Client: The target is a DUF3846 domain-containing protein from Eubacteriales, possibly just one domain of it: MSKIKVLVVEPNRNPYVKEIRPTLKEEQKIVGGLIEPVDLDENGEIVLICNEKGKVNRMQPNRYVPQIEDTVFGTFFLCGGEGEDFSSLSGQQIFYFRNYFAVGNPLDIGKGRSSCR

The starting nanobody, numbered sequentially along its chain, is: QVQLQESGGGLEQAGDSLRLSCAASGLTLSTSSMGWFRQAPGKEREFVAYIRWSGSKTYYTNSVKGRFTISRDNAKNTVYLQMNSLKPEDTAVYYCARAPHPFFSPNPDDYDYWGQGTQVTVSS

Backbone model:
């Protein structure tokens, strides 16, 4: 039950690395409720975990995620999904997504489909 | 109320093919990882196949690799097990199950909802 490195993205805050055990309880604690997993790529190498009812429960719009063409509501995190278990993000993945989701010029956060409702 | 209902079992001869279905109600399969398990008489329930919520990853027990294929149809809220090149050793009651955590587990204790099972019998 090893800890894995994930990238946590909170509304209006810069992403940060967190080490978690990949248990349902710890994952639900981060997103504030039941989880919804979403693959960011065709092969499921990177998985986005968000609150399954973030939009319905009127959580704060967080980030537009072009890979899924949708806006994620509430806190979400990214982890590796290559193997049988969720895994750590690589250093290159952390670097890329930390910069990609950095707080900077305003993004169009209010646009979205029902992903992570 | 969550229900999983297997269907498609029957009596087959060795070398034949059979397709099992697992229809869900009260549960949206498009956000659920699913597994197939089987239990032969006098044996413990054993893992057969697993499919991730998106279908992007599948895993199989060694004895069925290359012969069985798990798939999903989210529009029909149904998971399938295509069983080719059947052997008498495949004789068992087959169960579908839902994993509440999305990562893969071959352990039946990590699954929270189960169907009632469908009998598959393969004669030599």
């Amino acid at each position: 039950m090893s800890k894995i490195k994930v990238l946590v993205v909170e509304p209006n805050r810069n992403p940060y690395v967190k080490e978690i055990r990949p248990t349902l309880k710890e994952e639900q604690k981060i997103v504030g409720g039941l989880i919804e997993p979403v693959d960011l790529d065709e092969n499921g190498e990177i998985v986005l975990i968000c609150n399954e009812k973030g939009k319905v429960n009127r959580m704060q719009p967080n980030r537009y995620v072009p890979q899924i063409e949708d806006t994620v509501f509430g806190t979400f995190f990214l982890c590796g999904g290559e193997g049988e278990d969720f895994s750590s993000l690589s250093g290159q993945q952390i670097f890329y997504f930390r910069n990609y989701f950095a707080v900077g010029n305003p993004l169009d956060i209010g646009k979205g489909r029902s992903s992570c409702r | 109320q969550v229900q999983l209902q297997e269907s498609g079992g029957g009596l087959e001869q060795a070398g034949d093919s059979l397709r099992l279905s697992c229809a869900a109600s009260g549960l949206t399969l498009s956000t659920s990882s699913m597994g197939w398990f089987r239990q032969a008489p006098g044996k413990e329930r054993e893992f057969v196949a697993y499919i991730r919520w998106s279908g992007s990853k599948t895993y199989y027990t060694n004895s069925v690799k290359g012969r069985f294929t798990i798939s999903r149809d989210n529009a029909k809220n149904t998971v399938y097990l295509q069983m080719n090149s059947l052997k008498p050793e495949d004789t068992a009651v087959y169960y579908c199950a839902r994993a509440p955590h999305p990562f893969f587990s071959p352990n039946p204790d990590d699954y929270d909802y189960w169907g009632q099972g469908t009998q598959v019998t393969v004669s030599s």

What is the site like?

Consultant: It combines hydrophobic target residues (Leu24, Ile35, Pro37, Val47, Phe86) with acidic ones (Glu27, Glu36, Asp39) and an acidic loop from Gly81 to Phe86. The nanobody meets it mainly through CDR2 and CDR3. All structures and binding outcomes here come from computation, not measurement.

Client: Would the nanobody bind better or worse after His101Arg and Phe103Leu in CDR3?

Consultant: Better, by prediction, so this becomes the parent sequence. Arg101 keeps histidine's hydrogen bond to the target's Pro22 backbone and its packing on Thr23, Leu24 and Glu27, and forms salt bridges with Glu27 and Asp85. It leaves Phe86, which Leu103 now touches alongside Asp85. A positive charge between two acids plausibly helps, though the substitutions aren't tested separately.

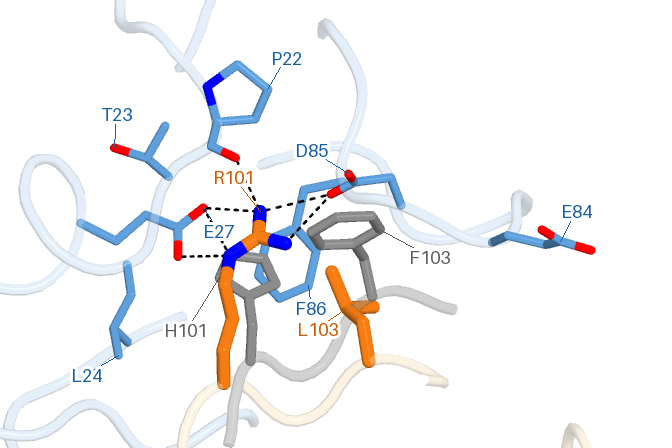
His101Arg and Phe103Leu near target Glu27, Asp85 and Phe86, with old side chains gray, new ones orange and target residues blue. Only one of the repeated predictions is pictured each time, with dashes for its possible hydrogen bonds; the text goes by what most predictions agree on, which may be fewer bonds.

Client: Tell me plainly whether Ser54His in CDR2 with Pro100Val in CDR3 helps or harms.

Consultant: It harms predicted binding greatly, leaving no reliable model of the complex. In the parent sequence, Ser54 hydrogen-bonds to the target's Asp39, while Pro100 grazes Leu24 and Ile35. Histidine may be too bulky, or the loop may miss proline's rigidity.

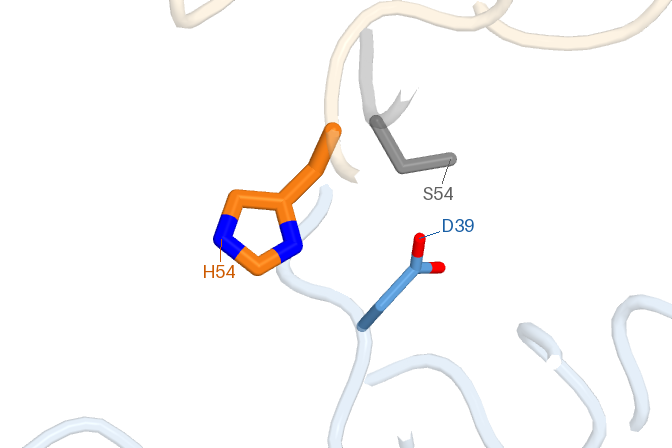
Ser54His beside target Asp39.

Client: Do Thr31Ser in CDR1 and Ser54Gly improve recognition?

Consultant: No, predicted recognition worsens. Ser31 packs on the target's Glu36 as threonine does, but Gly54 has no hydroxyl to offer Asp39. The binder's Ser56 picks up a hydrogen bond there, apparently without making up the loss.

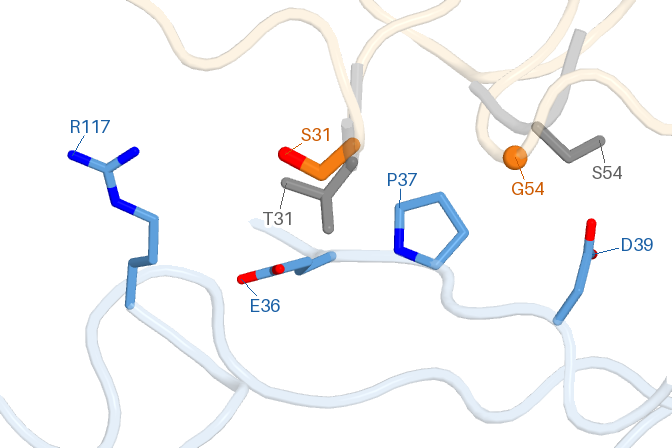
Thr31Ser and Ser54Gly near target Glu36 and Asp39.

Client: Suppose we pair Ser54Gly with Asn107Asp in CDR3. What happens?

Consultant: Predicted binding decreases. Gly54 loses Asp39, and the binder's Arg52 loses its bond to the target's Gly83 backbone. Position 107 makes no lasting contact either way. Two setbacks sharing glycine cast suspicion on it, without isolating it.

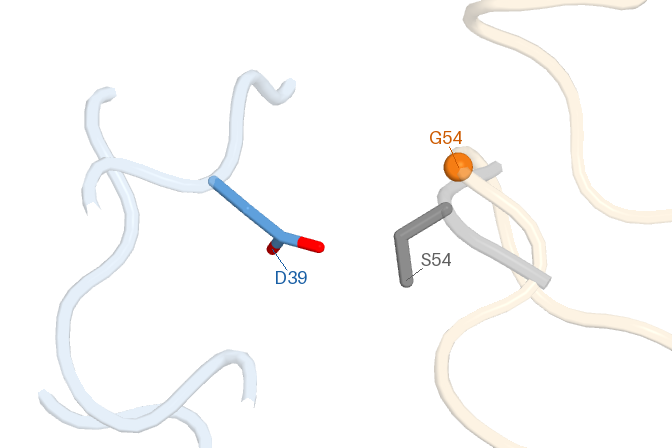
Ser54Gly beside target Asp39.

Client: Is the CDR2 variant with Ser54Asn and Tyr59Ser an improvement?

Consultant: No, a large predicted regression, with no dependable placement on the target. Asparagine can donate hydrogen bonds, but may not reach Asp39 with serine's geometry. Ser59 also removes the ring that rests on the target's Glu84.

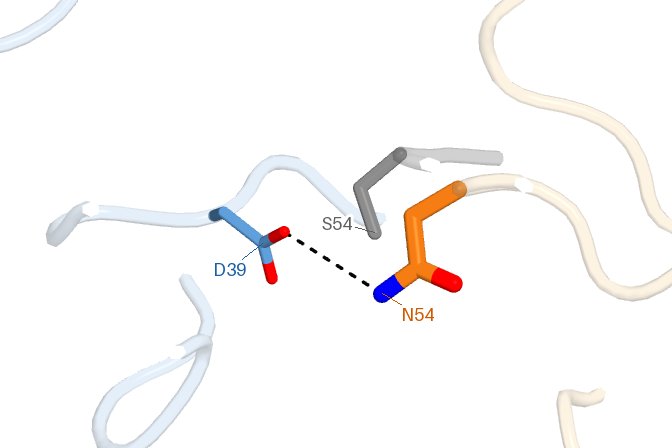
Ser54Asn beside target Asp39.

Client: Do Pro100Tyr and Pro102His in CDR3 cost us anything?

Consultant: Yes, some binding is expected to be lost. Tyr100 makes fuller contact with the target's Leu24, and His102 keeps proline's contacts with Ile35 and Pro37, though the binder's Lys57 loses its bond to the Glu82 backbone. Removing both prolines may loosen the loop.

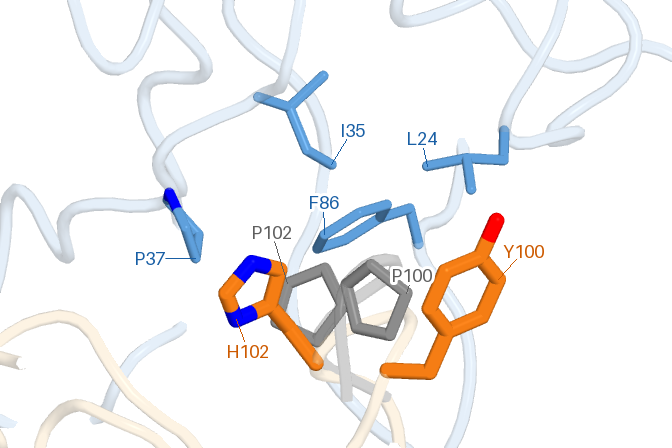
Pro100Tyr and Pro102His near target Leu24, Ile35 and Pro37.

Client: Better or worse after Trp53Lys in CDR2 and Pro102Met?

Consultant: Much worse, apparently; the prediction settles on no convincing complex. Trp53 covers the target's Pro37, Asp39 and Val47 and hydrogen-bonds to Asp39, while Pro102 sits against Ile35 and Pro37. Two flexible chains probably replace those rings poorly, even though lysine's charge complements Asp39.

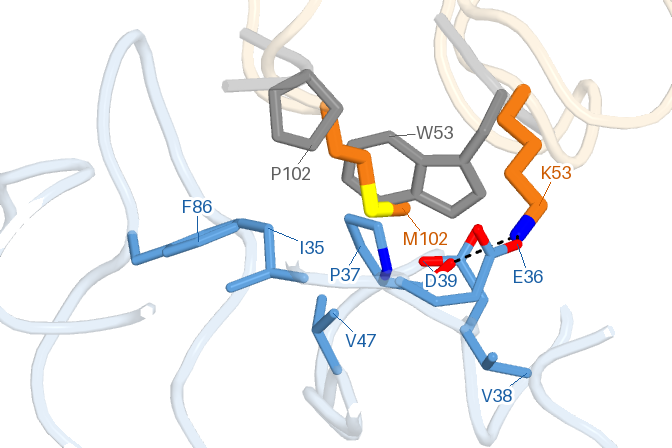
Trp53Lys and Pro102Met near target Ile35, Pro37, Asp39 and Val47.

Client: Do Pro100Glu and Phe104Tyr, both in CDR3, help or harm?

Consultant: They help in the prediction, and both enter the parent sequence. Glu100 packs against the target's Leu24, which proline only grazes. Tyr104, like phenylalanine, just brushes Glu84. Tyr100 also reaches Leu24 in a losing variant, so that contact alone doesn't explain the gain.

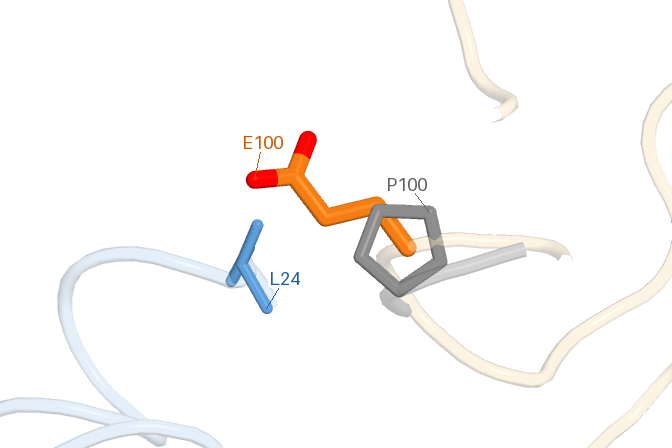
Pro100Glu beside target Leu24.

Client: Is recognition improved by Trp53Phe and Lys57Thr in CDR2?

Consultant: No, it is predicted to worsen. Phe53 stays on the target's Pro37 and Asp39 and adds Val38, but loses Val47 and, lacking the indole NH, the hydrogen bond to Asp39. Thr57 gives up lysine's packing and backbone bond at Glu82. A new salt bridge from the binder's Arg52 to Asp39 seems insufficient compensation.

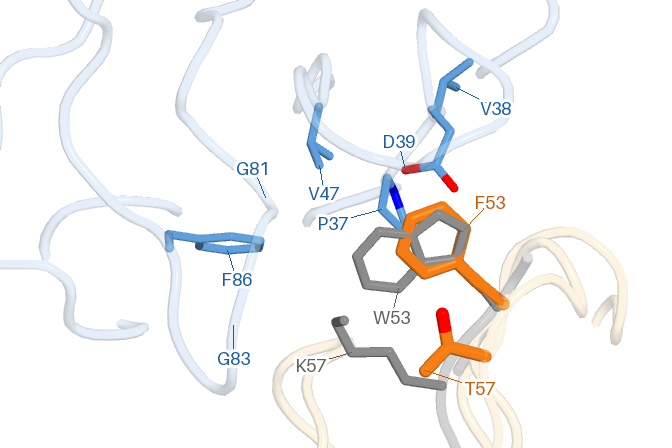
Trp53Phe and Lys57Thr near target Pro37, Asp39, Val47 and Gly83.

Client: What happens with Lys57Leu and, in CDR3, Arg98Ile?

Consultant: Predicted binding falls sharply. Leu57 cannot bond to the target's Glu82 backbone and only skims Gly83. Ile98 loses arginine's light contact with Glu52, and the binder's Glu100 leaves Leu24. Removing two positive charges probably suits this acidic surface badly.

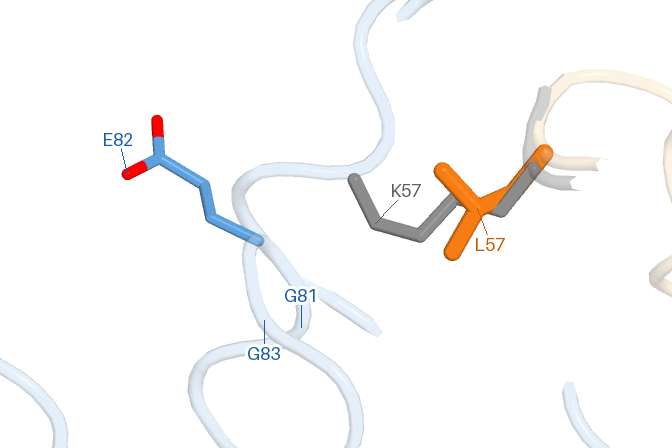
Lys57Leu beside target Gly81, Glu82 and Gly83.

Client: Does Tyr59His alone represent an improvement?

Consultant: Yes, a predicted improvement, and it joins the parent sequence. Where tyrosine rests against the target's Glu84, histidine hydrogen-bonds to it, the likely source of the gain. The binder's Lys57 shifts its packing from Glu82 to Gly83. Ser54 loses its bond to Asp39, so that bond appears dispensable here.

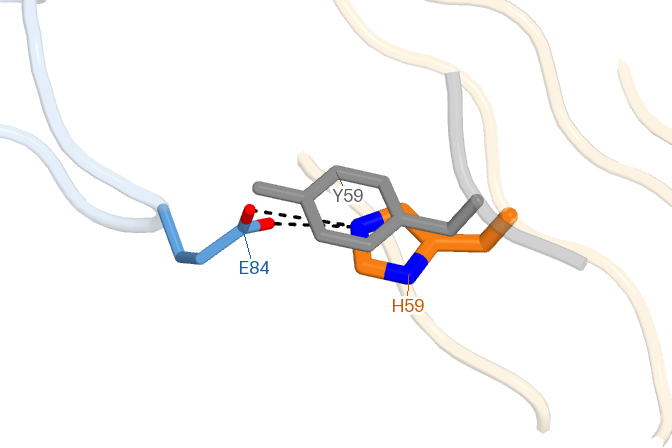
Tyr59His beside target Glu84.

Client: Is there a cost to Trp53Ile with Arg101His?

Consultant: Yes, a heavy predicted loss, with no trustworthy bound arrangement. Isoleucine lacks tryptophan's broad ring and its donor for the target's Asp39. Mostly neutral histidine is unlikely to sustain the salt bridges to Glu27 and Asp85. The starting design does dock with His101, which points tentatively toward Ile53.

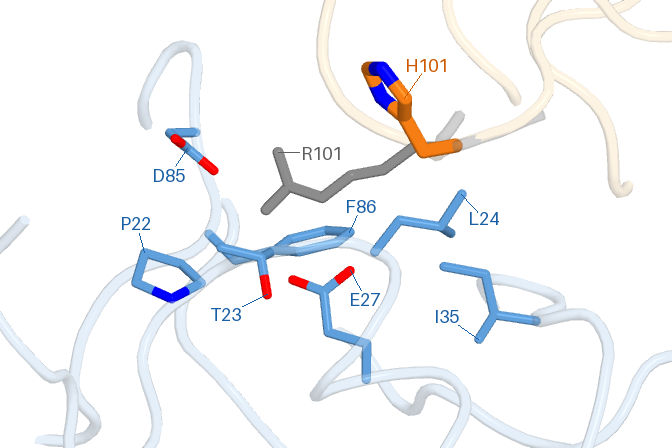
Arg101His near target Glu27 and Asp85, with the variant overlaid on the parent sequence's pose.

Client: Would binding be better or worse after Arg52His in CDR2 and Leu103Tyr?

Consultant: Far worse, as modelled. Arg52 bonds to the target's backbone at Gly81 and Gly83, whereas the shorter histidine holds no stable contact. Tyr103 keeps Asp85 but loses Phe86. The binder's hydrogen bonds to Glu36, Asp39 and Glu82 also disappear, suggesting a wider disturbance.

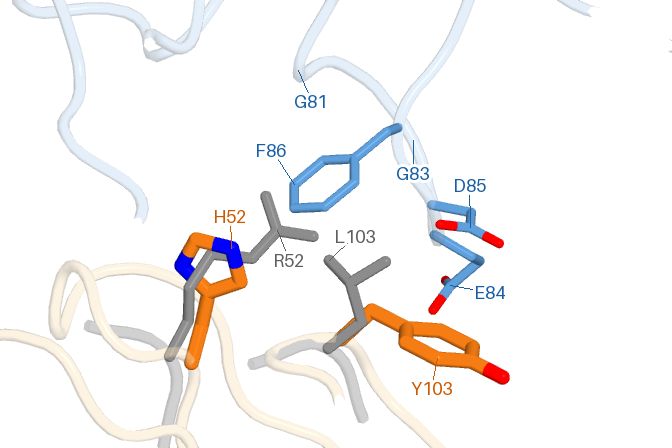
Arg52His and Leu103Tyr near target Gly81, Gly83, Asp85 and Phe86.

Client: Plainly, do Ser54Pro and Leu103Pro help or harm?

Consultant: They harm predicted binding severely, and no credible complex emerges. Ser54 only grazes the target's Asp39 by now, while Leu103 lies against Asp85 and Phe86. Proline restricts the backbone and removes its NH, so either loop could be distorted.

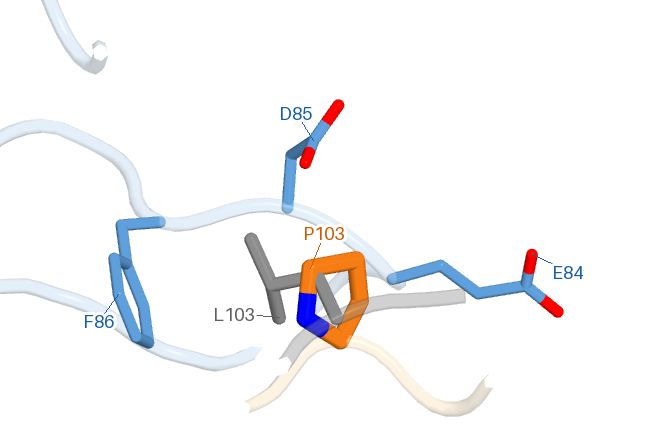
Leu103Pro near target Glu84, Asp85 and Phe86.

Client: Do Trp53Tyr and Glu100Phe improve recognition?

Consultant: No, predicted recognition is much worse. Tyr53 keeps the target's Pro37 and the bond to Asp39, but trades Val47 for Val38. Phe100 still packs on Leu24. The binder's Ser54 and Ser56 gain bonds to Asp39, while Thr31 and His59 lose theirs to Glu36 and Glu84. These exchanges don't clearly explain so large a drop.

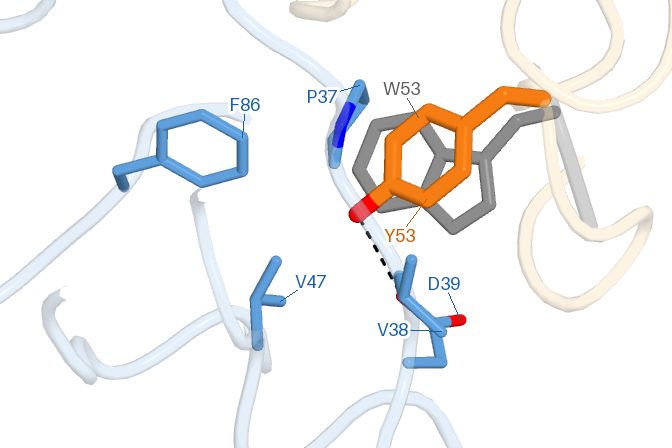
Trp53Tyr near target Pro37, Val38, Asp39 and Val47.

Client: Which design comes out best overall?

Consultant: The one carrying Tyr59His, Pro100Glu, His101Arg, Phe103Leu and Phe104Tyr. It is predicted to bind far better than the start, with a confidently modelled interface: QVQLQESGGGLEQAGDSLRLSCAASGLTLSTSSMGWFRQAPGKEREFVAYIRWSGSKTHYTNSVKGRFTISRDNAKNTVYLQMNSLKPEDTAVYYCARAERPLYSPNPDDYDYWGQGTQVTVSS

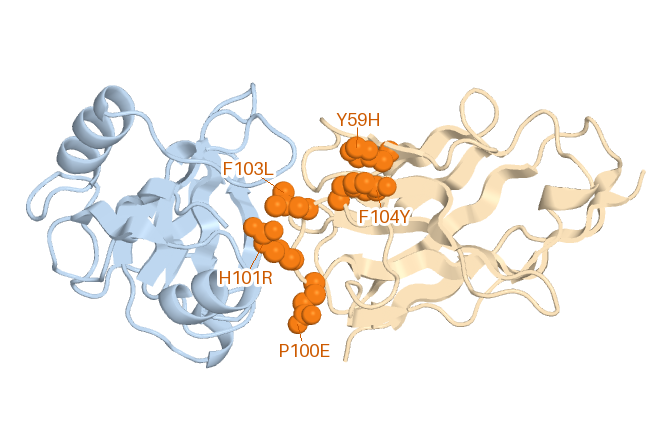
The final complex, with the target pale blue, the binder pale orange and side chains that differ from the start as orange spheres.

Client: So what does this target want from a binder?

Consultant: The predictions favor positive charges and hydrogen-bond donors facing its acids and exposed backbone: Arg101 between Glu27 and Asp85, Arg98 at Glu52, Arg52 and Lys57 along Gly81 to Gly83, His59 at Glu84 and Thr31 at Glu36. For packing, they favor Trp53 over Pro37 and Val47, Pro102 against Ile35 and Pro37, Leu103 on Phe86 and Glu100 beside Leu24.

They disfavor replacing Trp53, Ser54 or Pro102, removing the basic residues, and putting aromatics at binder position 100. Only Tyr59His is tested alone, so the other preferences are inferred from paired substitutions and contacts.